# A minibinder for a Brevundimonas DUF6950 domain-containing protein

The binder covers a surface of the Brevundimonas DUF6950 domain-containing protein that runs from an arginine-bearing N-terminal helix, across strands and a glycine-flanked loop, to a largely nonpolar patch. All structures and binding outcomes here are computed rather than measured.

Target sequence: MTPMRKRALAAQACIDRFRGRAYEPGKADCVQLAKHCLHHLGRRVGQGKLPAYSTEIGGLKALKRLGFNSLVEALDGVGLQRIAPAMTLPGDLMALPTEHPLGALAVAVGNGRVIGFLEGEKGAVIMQPHAFVAAWRTL

Starting binder: MSKAEKIYKQFLKNFPESVKNKIEQAKGSTPEEKKEAFKLLVEEQLEQFKLALEGDALKVWFEN

Backbone model:
Amino acid sequence: MTPMRKRALAAQACIDRFRGRAYEPGKADCVQLAKHCLHHLGRRVGQGKLPAYSTEIGGLKALKRLGFNSLVEALDGVGLQRIAPAMTLPGDLMALPTEHPLGALAVAVGNGRVIGFLEGEKGAVIMQPHAFVAAWRTL
Amino acid sequence: MSKAEKIYKQFLKNFPESVKNKIEQAKGSTPEEKKEAFKLLVEEQLEQFKLALEGDALKVWFEN
Repeated sequence: MTPMRKRALAAQACIDRFRGRAYEPGKADCVQLAKHCLHHLGRRVGQGKLPAYSTEIGGLKALKRLGFNSLVEALDGVGLQRIAPAMTLPGDLMALPTEHPLGALAVAVGNGRVIGFLEGEKGAVIMQPHAFVAAWRTL
Repeated sequence: MSKAEKIYKQFLKNFPESVKNKIEQAKGSTPEEKKEAFKLLVEEQLEQFKLALEGDALKVWFEN
């Protein structure tokens, strides 16, 4: 399987599971979206060690138990390579600006678009972000 | 119209918007980062086109 096919399958798996699905901390949120992407890429960076949670604050506490104060710090800490947001390919991860305590990770789906949970949307949506915090190469 | 011709037309329709999106994403990037980003855009488009010919492209790749 070529790298781009792996990326397409992983991004499609995230769309299939999360697009339009209501936000629910611990089950359908940006952490679970990113974990699902990494799972389908076959990338094991310790994401399975994250304790279960059911609230945004609980999710942040789960990250702190792994030694990280934020999702950005966690992705840096597990050894994913930072890239410029414009260099993302399908299946790469982005951090977007947010007021959510847990943060806002999104999965790149190509053509400058991501799938992510956005404020004011009922579930994960595909959109072109206009502001970026960070991006990471996942494959 | 053949399957390949339909895919070519979808690519031609979508590529200018893909370029616009990448230009927006690359604002604030260094010249070297911009060069790599546009190279990756071309590679992404080519590979998704190949996957589309085999029925395996991301379904949303053609939605815009």

The 64-residue binder meets this surface with two helices and a C-terminal tail. Each variant is made from the current lead and compared with it, and its replacements are kept only if it becomes the new lead.

## Gln25→Leu, Glu63→Asp

Variant Gln25→Leu/Glu63→Asp is predicted to be an improved binder and becomes the current lead. On helix 1, Leu25 keeps glutamine's contacts with target Ala86 and Phe132 and adds Pro85, Gly112 and Pro129, a patch that plausibly prefers a hydrocarbon. In the tail, the shorter Asp63 loses the salt bridge to target Arg19.

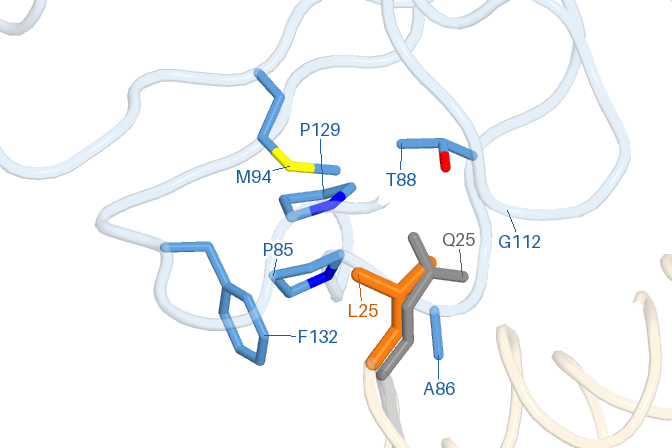
Gln25→Leu near target Ala86 and Phe132, with the old side chain gray, the new orange and target residues blue. Throughout, dashed lines are the polar contacts of just the one model drawn; the discussion ignores those that don't recur across predictions.

## Glu24→Arg, Leu25→Val, Glu47→Asp

Predicted affinity falls sharply with Glu24→Arg, Leu25→Val and Glu47→Asp. The original residues touch target His130, the Phe132 patch and Met4, respectively. The variant cannot be placed reliably, so no new contacts explain the loss.

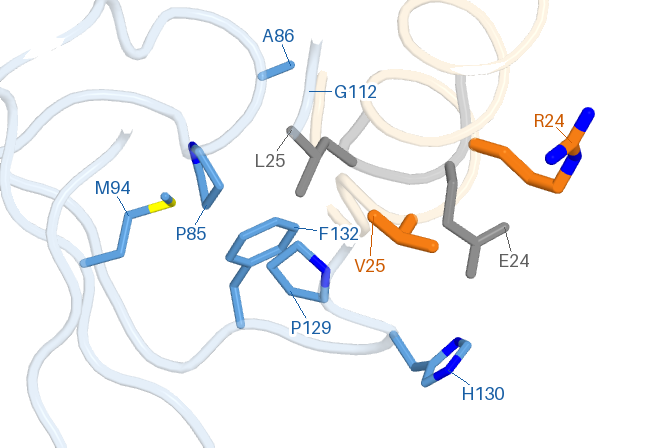
Leu25→Val and Glu24→Arg near target His130 and Phe132.

## Glu44→Ala, Glu54→Asn, Lys59→Met

In short, the prediction for Glu44→Ala, Glu54→Asn and Lys59→Met is much worse. The bound arrangement is uncertain, including the tail's contact with target Gln12. On helix 2, alanine cannot reproduce Glu44's hydrogen bond to the target Asn111 backbone, nor asparagine Glu54's salt bridge to target Arg5.

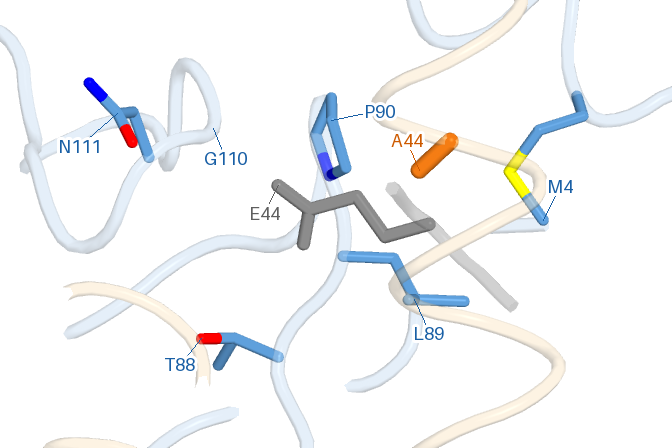
Glu44→Ala near target Pro90 and Asn111.

## Glu44→Val, Trp61→Asn, Asn64→Asp

Together, Glu44→Val, Trp61→Asn and Asn64→Asp appear to strongly disfavor modelled binding. Asn61 preserves tryptophan's hydrogen bond to target Asn111, but Val44 cannot bond to that residue's backbone, and Asp64 lets go of target Arg113. These lost polar links may explain the drop.

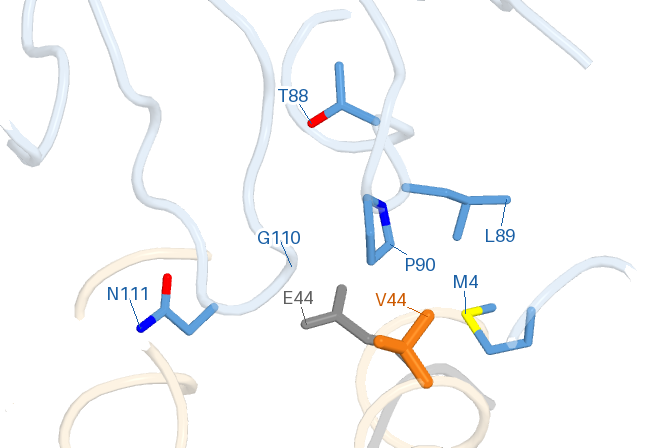
Glu44→Val near target Met4, Pro90 and Asn111.

## Leu25→Gln, Ser29→Ala, Asp56→Lys

Against the current lead, Leu25→Gln/Ser29→Ala/Asp56→Lys is computed to be worse. Gln25 covers less of the nonpolar patch, and Lys56 swaps a salt bridge with target Arg5 for likely repulsion. Loop residue Ser29 has little contact to lose.

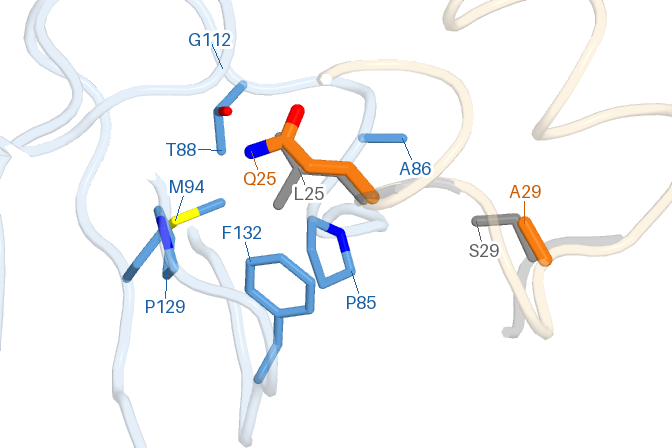
Leu25→Gln and Ser29→Ala near target Ala86 and Phe132.

## Glu24→Lys, Gln48→Phe, Phe62→Glu

Variant Glu24→Lys/Gln48→Phe/Phe62→Glu is modelled as a better binder and becomes the current lead. Where Gln48 only grazes the target from helix 2, Phe48 rests against its Ala8, Pro90 and Gly110, probably burying more nonpolar surface. Lys24 and Glu62 contribute little contact. Binder Glu47 and Asp63 gain salt bridges to target Arg5 and Arg19, respectively, while binder Asp56 loses its own.

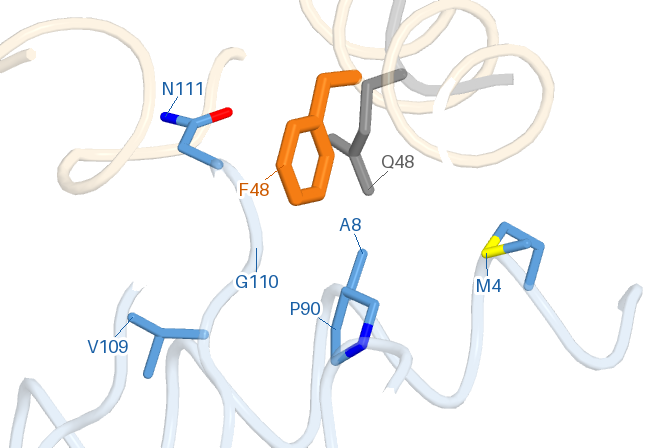
Gln48→Phe near target Ala8, Pro90 and Gly110.

## Leu25→Gln, Glu47→Phe

Expected affinity decreases following Leu25→Gln and Glu47→Phe. Gln25 loses target Gly112, while Phe47 reaches target Ala8 but forfeits the Arg5 salt bridge. The added packing apparently does not compensate.

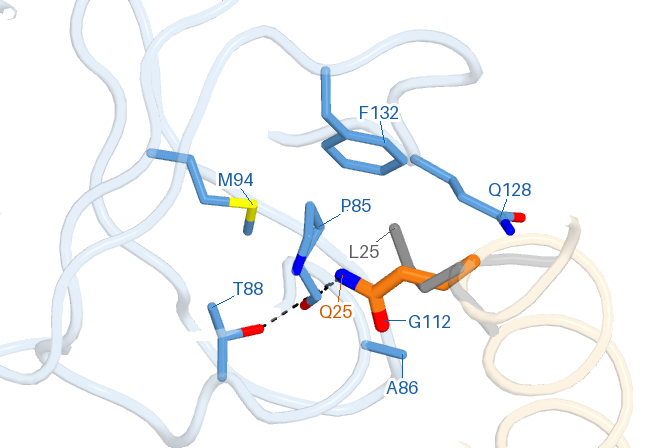
Leu25→Gln near target Ala86, Gly112 and Phe132.

## Ala37→Ile, Glu47→Gln

In a word, the prediction for Ala37→Ile with Glu47→Gln is worse. On helix 2, Ile37 adds bulk against the same target residues, Ala86 and Met87. Neutral Gln47 loses the bridge to target Arg5, a possible cost even though binder Asp56 regains one.

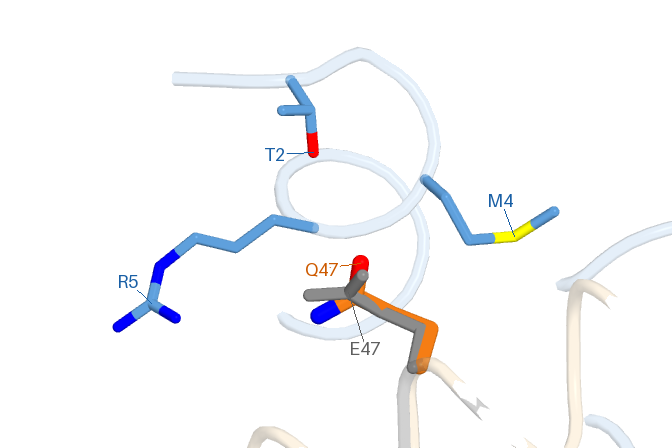
Glu47→Gln near target Met4 and Arg5.

## Ala37→Met, Phe48→Ile

As a pair, Ala37→Met and Phe48→Ile appear to disfavor predicted binding. Met37 keeps target Ala86 but loses Met87. Ile48 makes no lasting contact, suggesting that it lacks the ring's reach toward target Pro90.

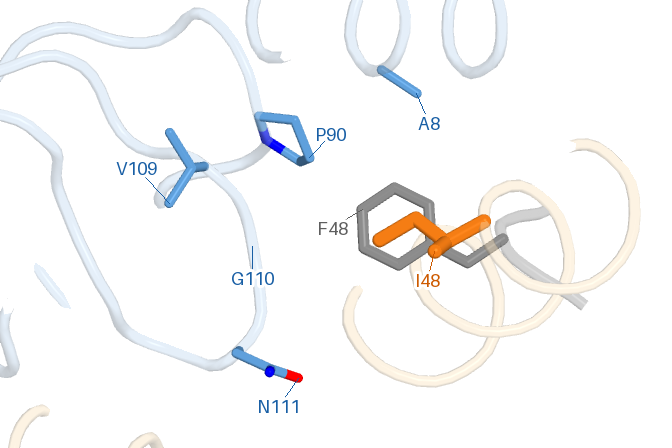
Phe48→Ile near target Ala8 and Pro90.

## Leu51→Trp, Asn64→Gln

Leu51→Trp with Asn64→Gln is computed as about equivalent to the current lead, which stays. On helix 2, Trp51 keeps target Arg5 and adds Leu9, while Gln64 drops hydrogen bonds to target Asn111 and Arg113. The changes may cancel, or both may matter little.

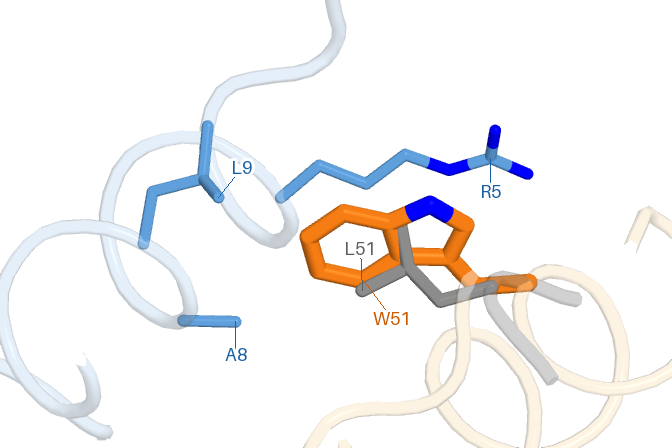
Leu51→Trp near target Arg5 and Leu9.

## Ser18→Asn, Gln45→His, Glu47→Trp

Variant Ser18→Asn/Gln45→His/Glu47→Trp is predicted to be a severely compromised binder. Ser18 and Gln45 hydrogen-bond to target Asn111 from separate helices, and neither replacement does so. Trp47 also gives up the bridge to target Arg5, so several polar losses may combine.

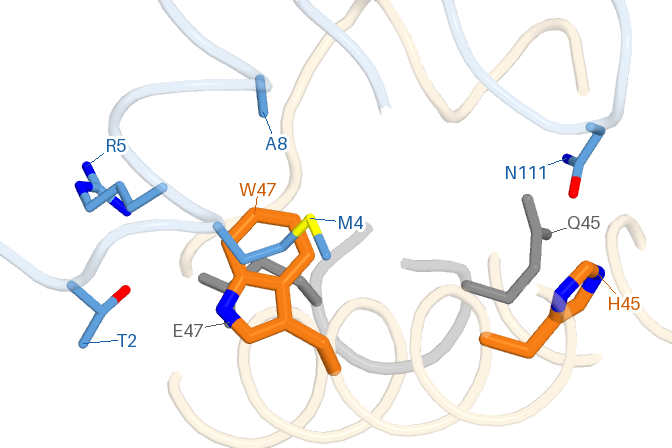
Glu47→Trp and Gln45→His near target Arg5 and Asn111.

## Glu36→Ile, Gln45→Ser, Asn64→Trp

Computed affinity drops steeply after Glu36→Ile, Gln45→Ser and Asn64→Trp. Ile36 makes fuller contact with target Met87, but Ser45 seems too short to reach target Asn111. Trp64 lies against that asparagine without Asn64's hydrogen bonds.

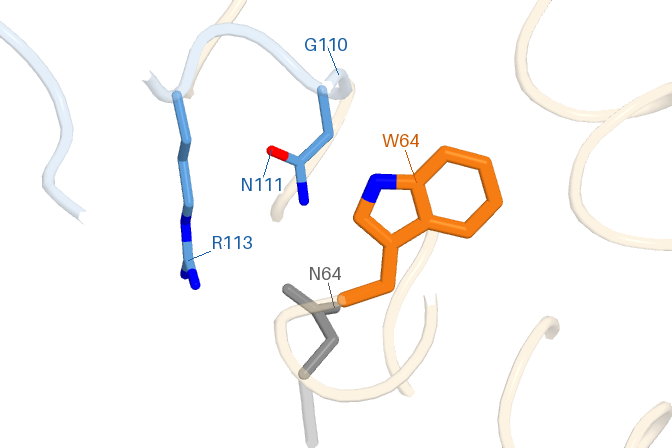
Asn64→Trp near target Asn111 and Arg113.

## Ser18→Gln, Lys22→His, Leu40→Val

Put briefly, Ser18→Gln/Lys22→His/Leu40→Val is predicted to be far worse. Helix 1 loses hydrogen bonds from Ser18 to target Asn111 and from Lys22 to the target backbone at Ala86 and Thr88. The smaller Val40 still touches target Met87 and Leu89, leaving the polar losses as the more visible explanation.

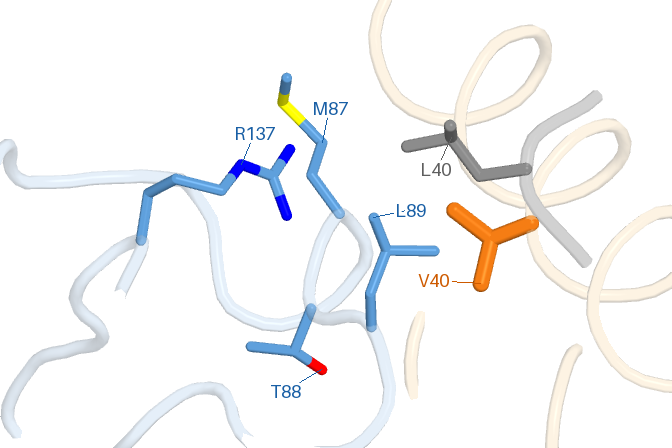
Leu40→Val near target Met87 and Leu89.

## Ala4→Ile, Leu58→Met, Trp61→Glu

Together, Ala4→Ile, Leu58→Met and Trp61→Glu appear to favor modelled binding, and all enter the current lead. Trp61 has no stable contact by this stage, whereas Glu61 hydrogen-bonds through its backbone to target Arg19. Met58 retains target Ala8 and Gln12, and position 4 stays off the interface. Binder Glu17 and Asn21 gain links to target Arg113 and Gln128, so the benefit may be partly indirect.

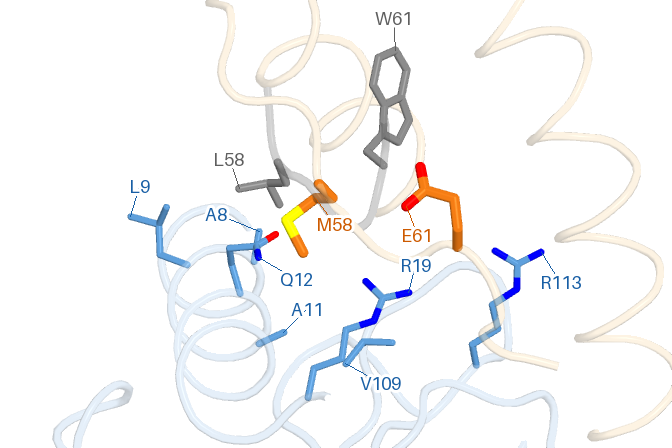
Leu58→Met and Trp61→Glu near target Gln12 and Arg19.

## Leu25→Phe, Glu36→Val, Gln45→Thr

Beside the current lead, Leu25→Phe/Glu36→Val/Gln45→Thr is computed to be much worse. No trustworthy complex emerges. Phenylalanine might crowd leucine's patch and threonine might miss target Asn111, while the fate of position 36's contact with target Met87 is unknown.

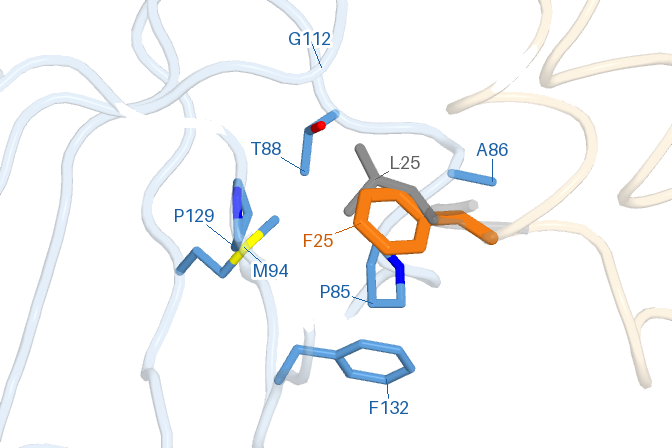
Leu25→Phe near target Ala86 and Phe132.

## Leu25→Gln, Lys59→Ile, Val60→Ser

Variant Leu25→Gln/Lys59→Ile/Val60→Ser is modelled as a much weaker binder. Gln25 bonds to the target Pro85 backbone but leaves Gly112 and Phe132. Ile59 gains nonpolar contacts while losing a backbone bond to target Arg19. Ser60 abandons target Val109 and Arg113, possibly loosening the tail.

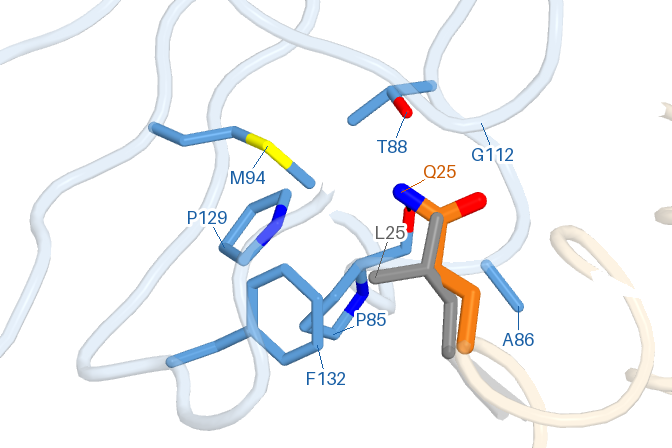
Leu25→Gln near target Pro85 and Phe132.

## Gln45→Ser, Leu51→Trp, Glu62→Leu

Predicted affinity decreases greatly with Gln45→Ser, Leu51→Trp and Glu62→Leu. In the current lead, Glu62 now lies against target Arg113 and Met127 and bonds to the Gln128 backbone, whereas Leu62 merely brushes target Val109. Ser45 again loses target Asn111. Both seem likelier causes than Trp51, which repeats its contacts from the earlier neutral variant.

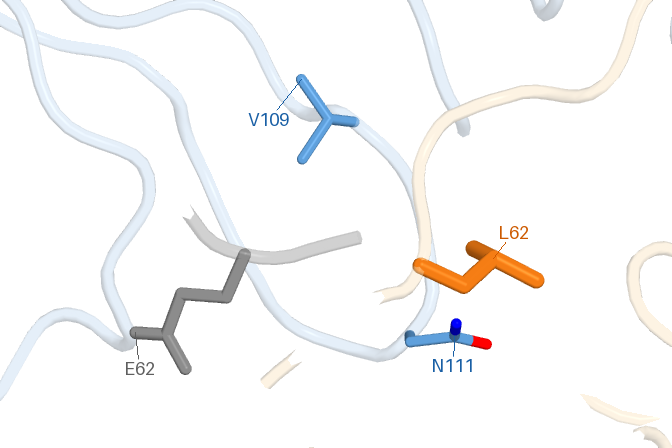
Glu62→Leu near target Val109 and Asn111, with the old binder overlaid on the new pose.

## Ala37→Phe, Glu61→Phe, Asp63→Glu

Summed up, the prediction for Ala37→Phe, Glu61→Phe and Asp63→Glu is much worse. Phe37 loses target Met87, and Phe61 loses the bond to target Arg19. Glu63 keeps its salt bridge but not aspartate's contact with target Val125 or hydrogen bonds to Ile126, suggesting that length matters in this tail arrangement.

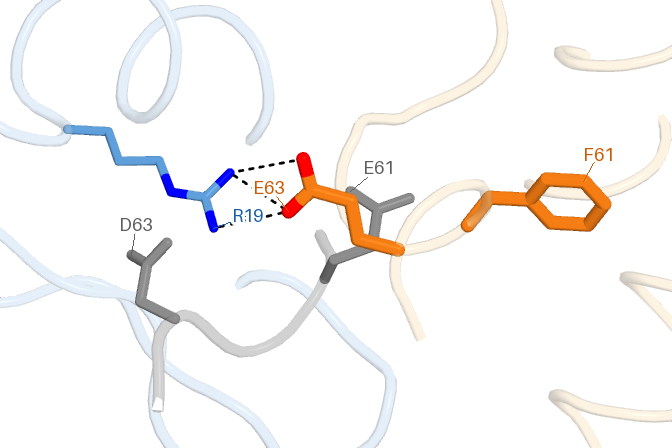
Asp63→Glu and Glu61→Phe near target Arg19, with the old binder overlaid on the new pose.

## The resulting design

The overall best design carries Ala4→Ile, Glu24→Lys, Gln25→Leu, Gln48→Phe, Leu58→Met, Trp61→Glu, Phe62→Glu and Glu63→Asp. It is predicted to bind far better than the start, with a confidently modelled interface.

Final sequence: MSKIEKIYKQFLKNFPESVKNKIKLAKGSTPEEKKEAFKLLVEEQLEFFKLALEGDAMKVEEDN

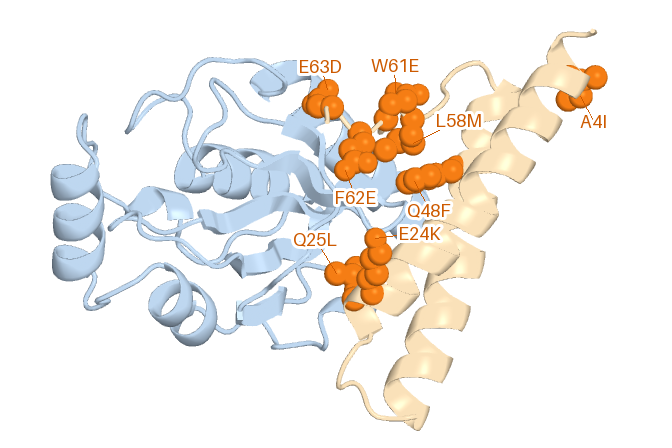
The final complex, with the target pale blue, the binder pale orange and changed side chains as orange spheres.

## What this target wants

Because replacements come in groups, individual preferences are inferences. The predictions favor hydrogen bonds around target Asn111 from binder Ser18, Asn21, Glu44 and Gln45, with Lys22 holding the nearby target backbone. Around this polar center they favor leucine at 25 against target Phe132, an aromatic ring at 48 against target Pro90, and a small Ala37 alongside Leu40 at target Met87.

Acidic side chains appear to suit the target's arginines: binder Glu47 and Glu54 at Arg5, Glu17 and Glu62 at Arg113, and Asp63 at Arg19. The predictions argue against trading these polar links for hydrophobic bulk, resizing the partners of target Asn111, enlarging binder position 37, returning position 25 to glutamine, or placing positive charge beside target Arg5.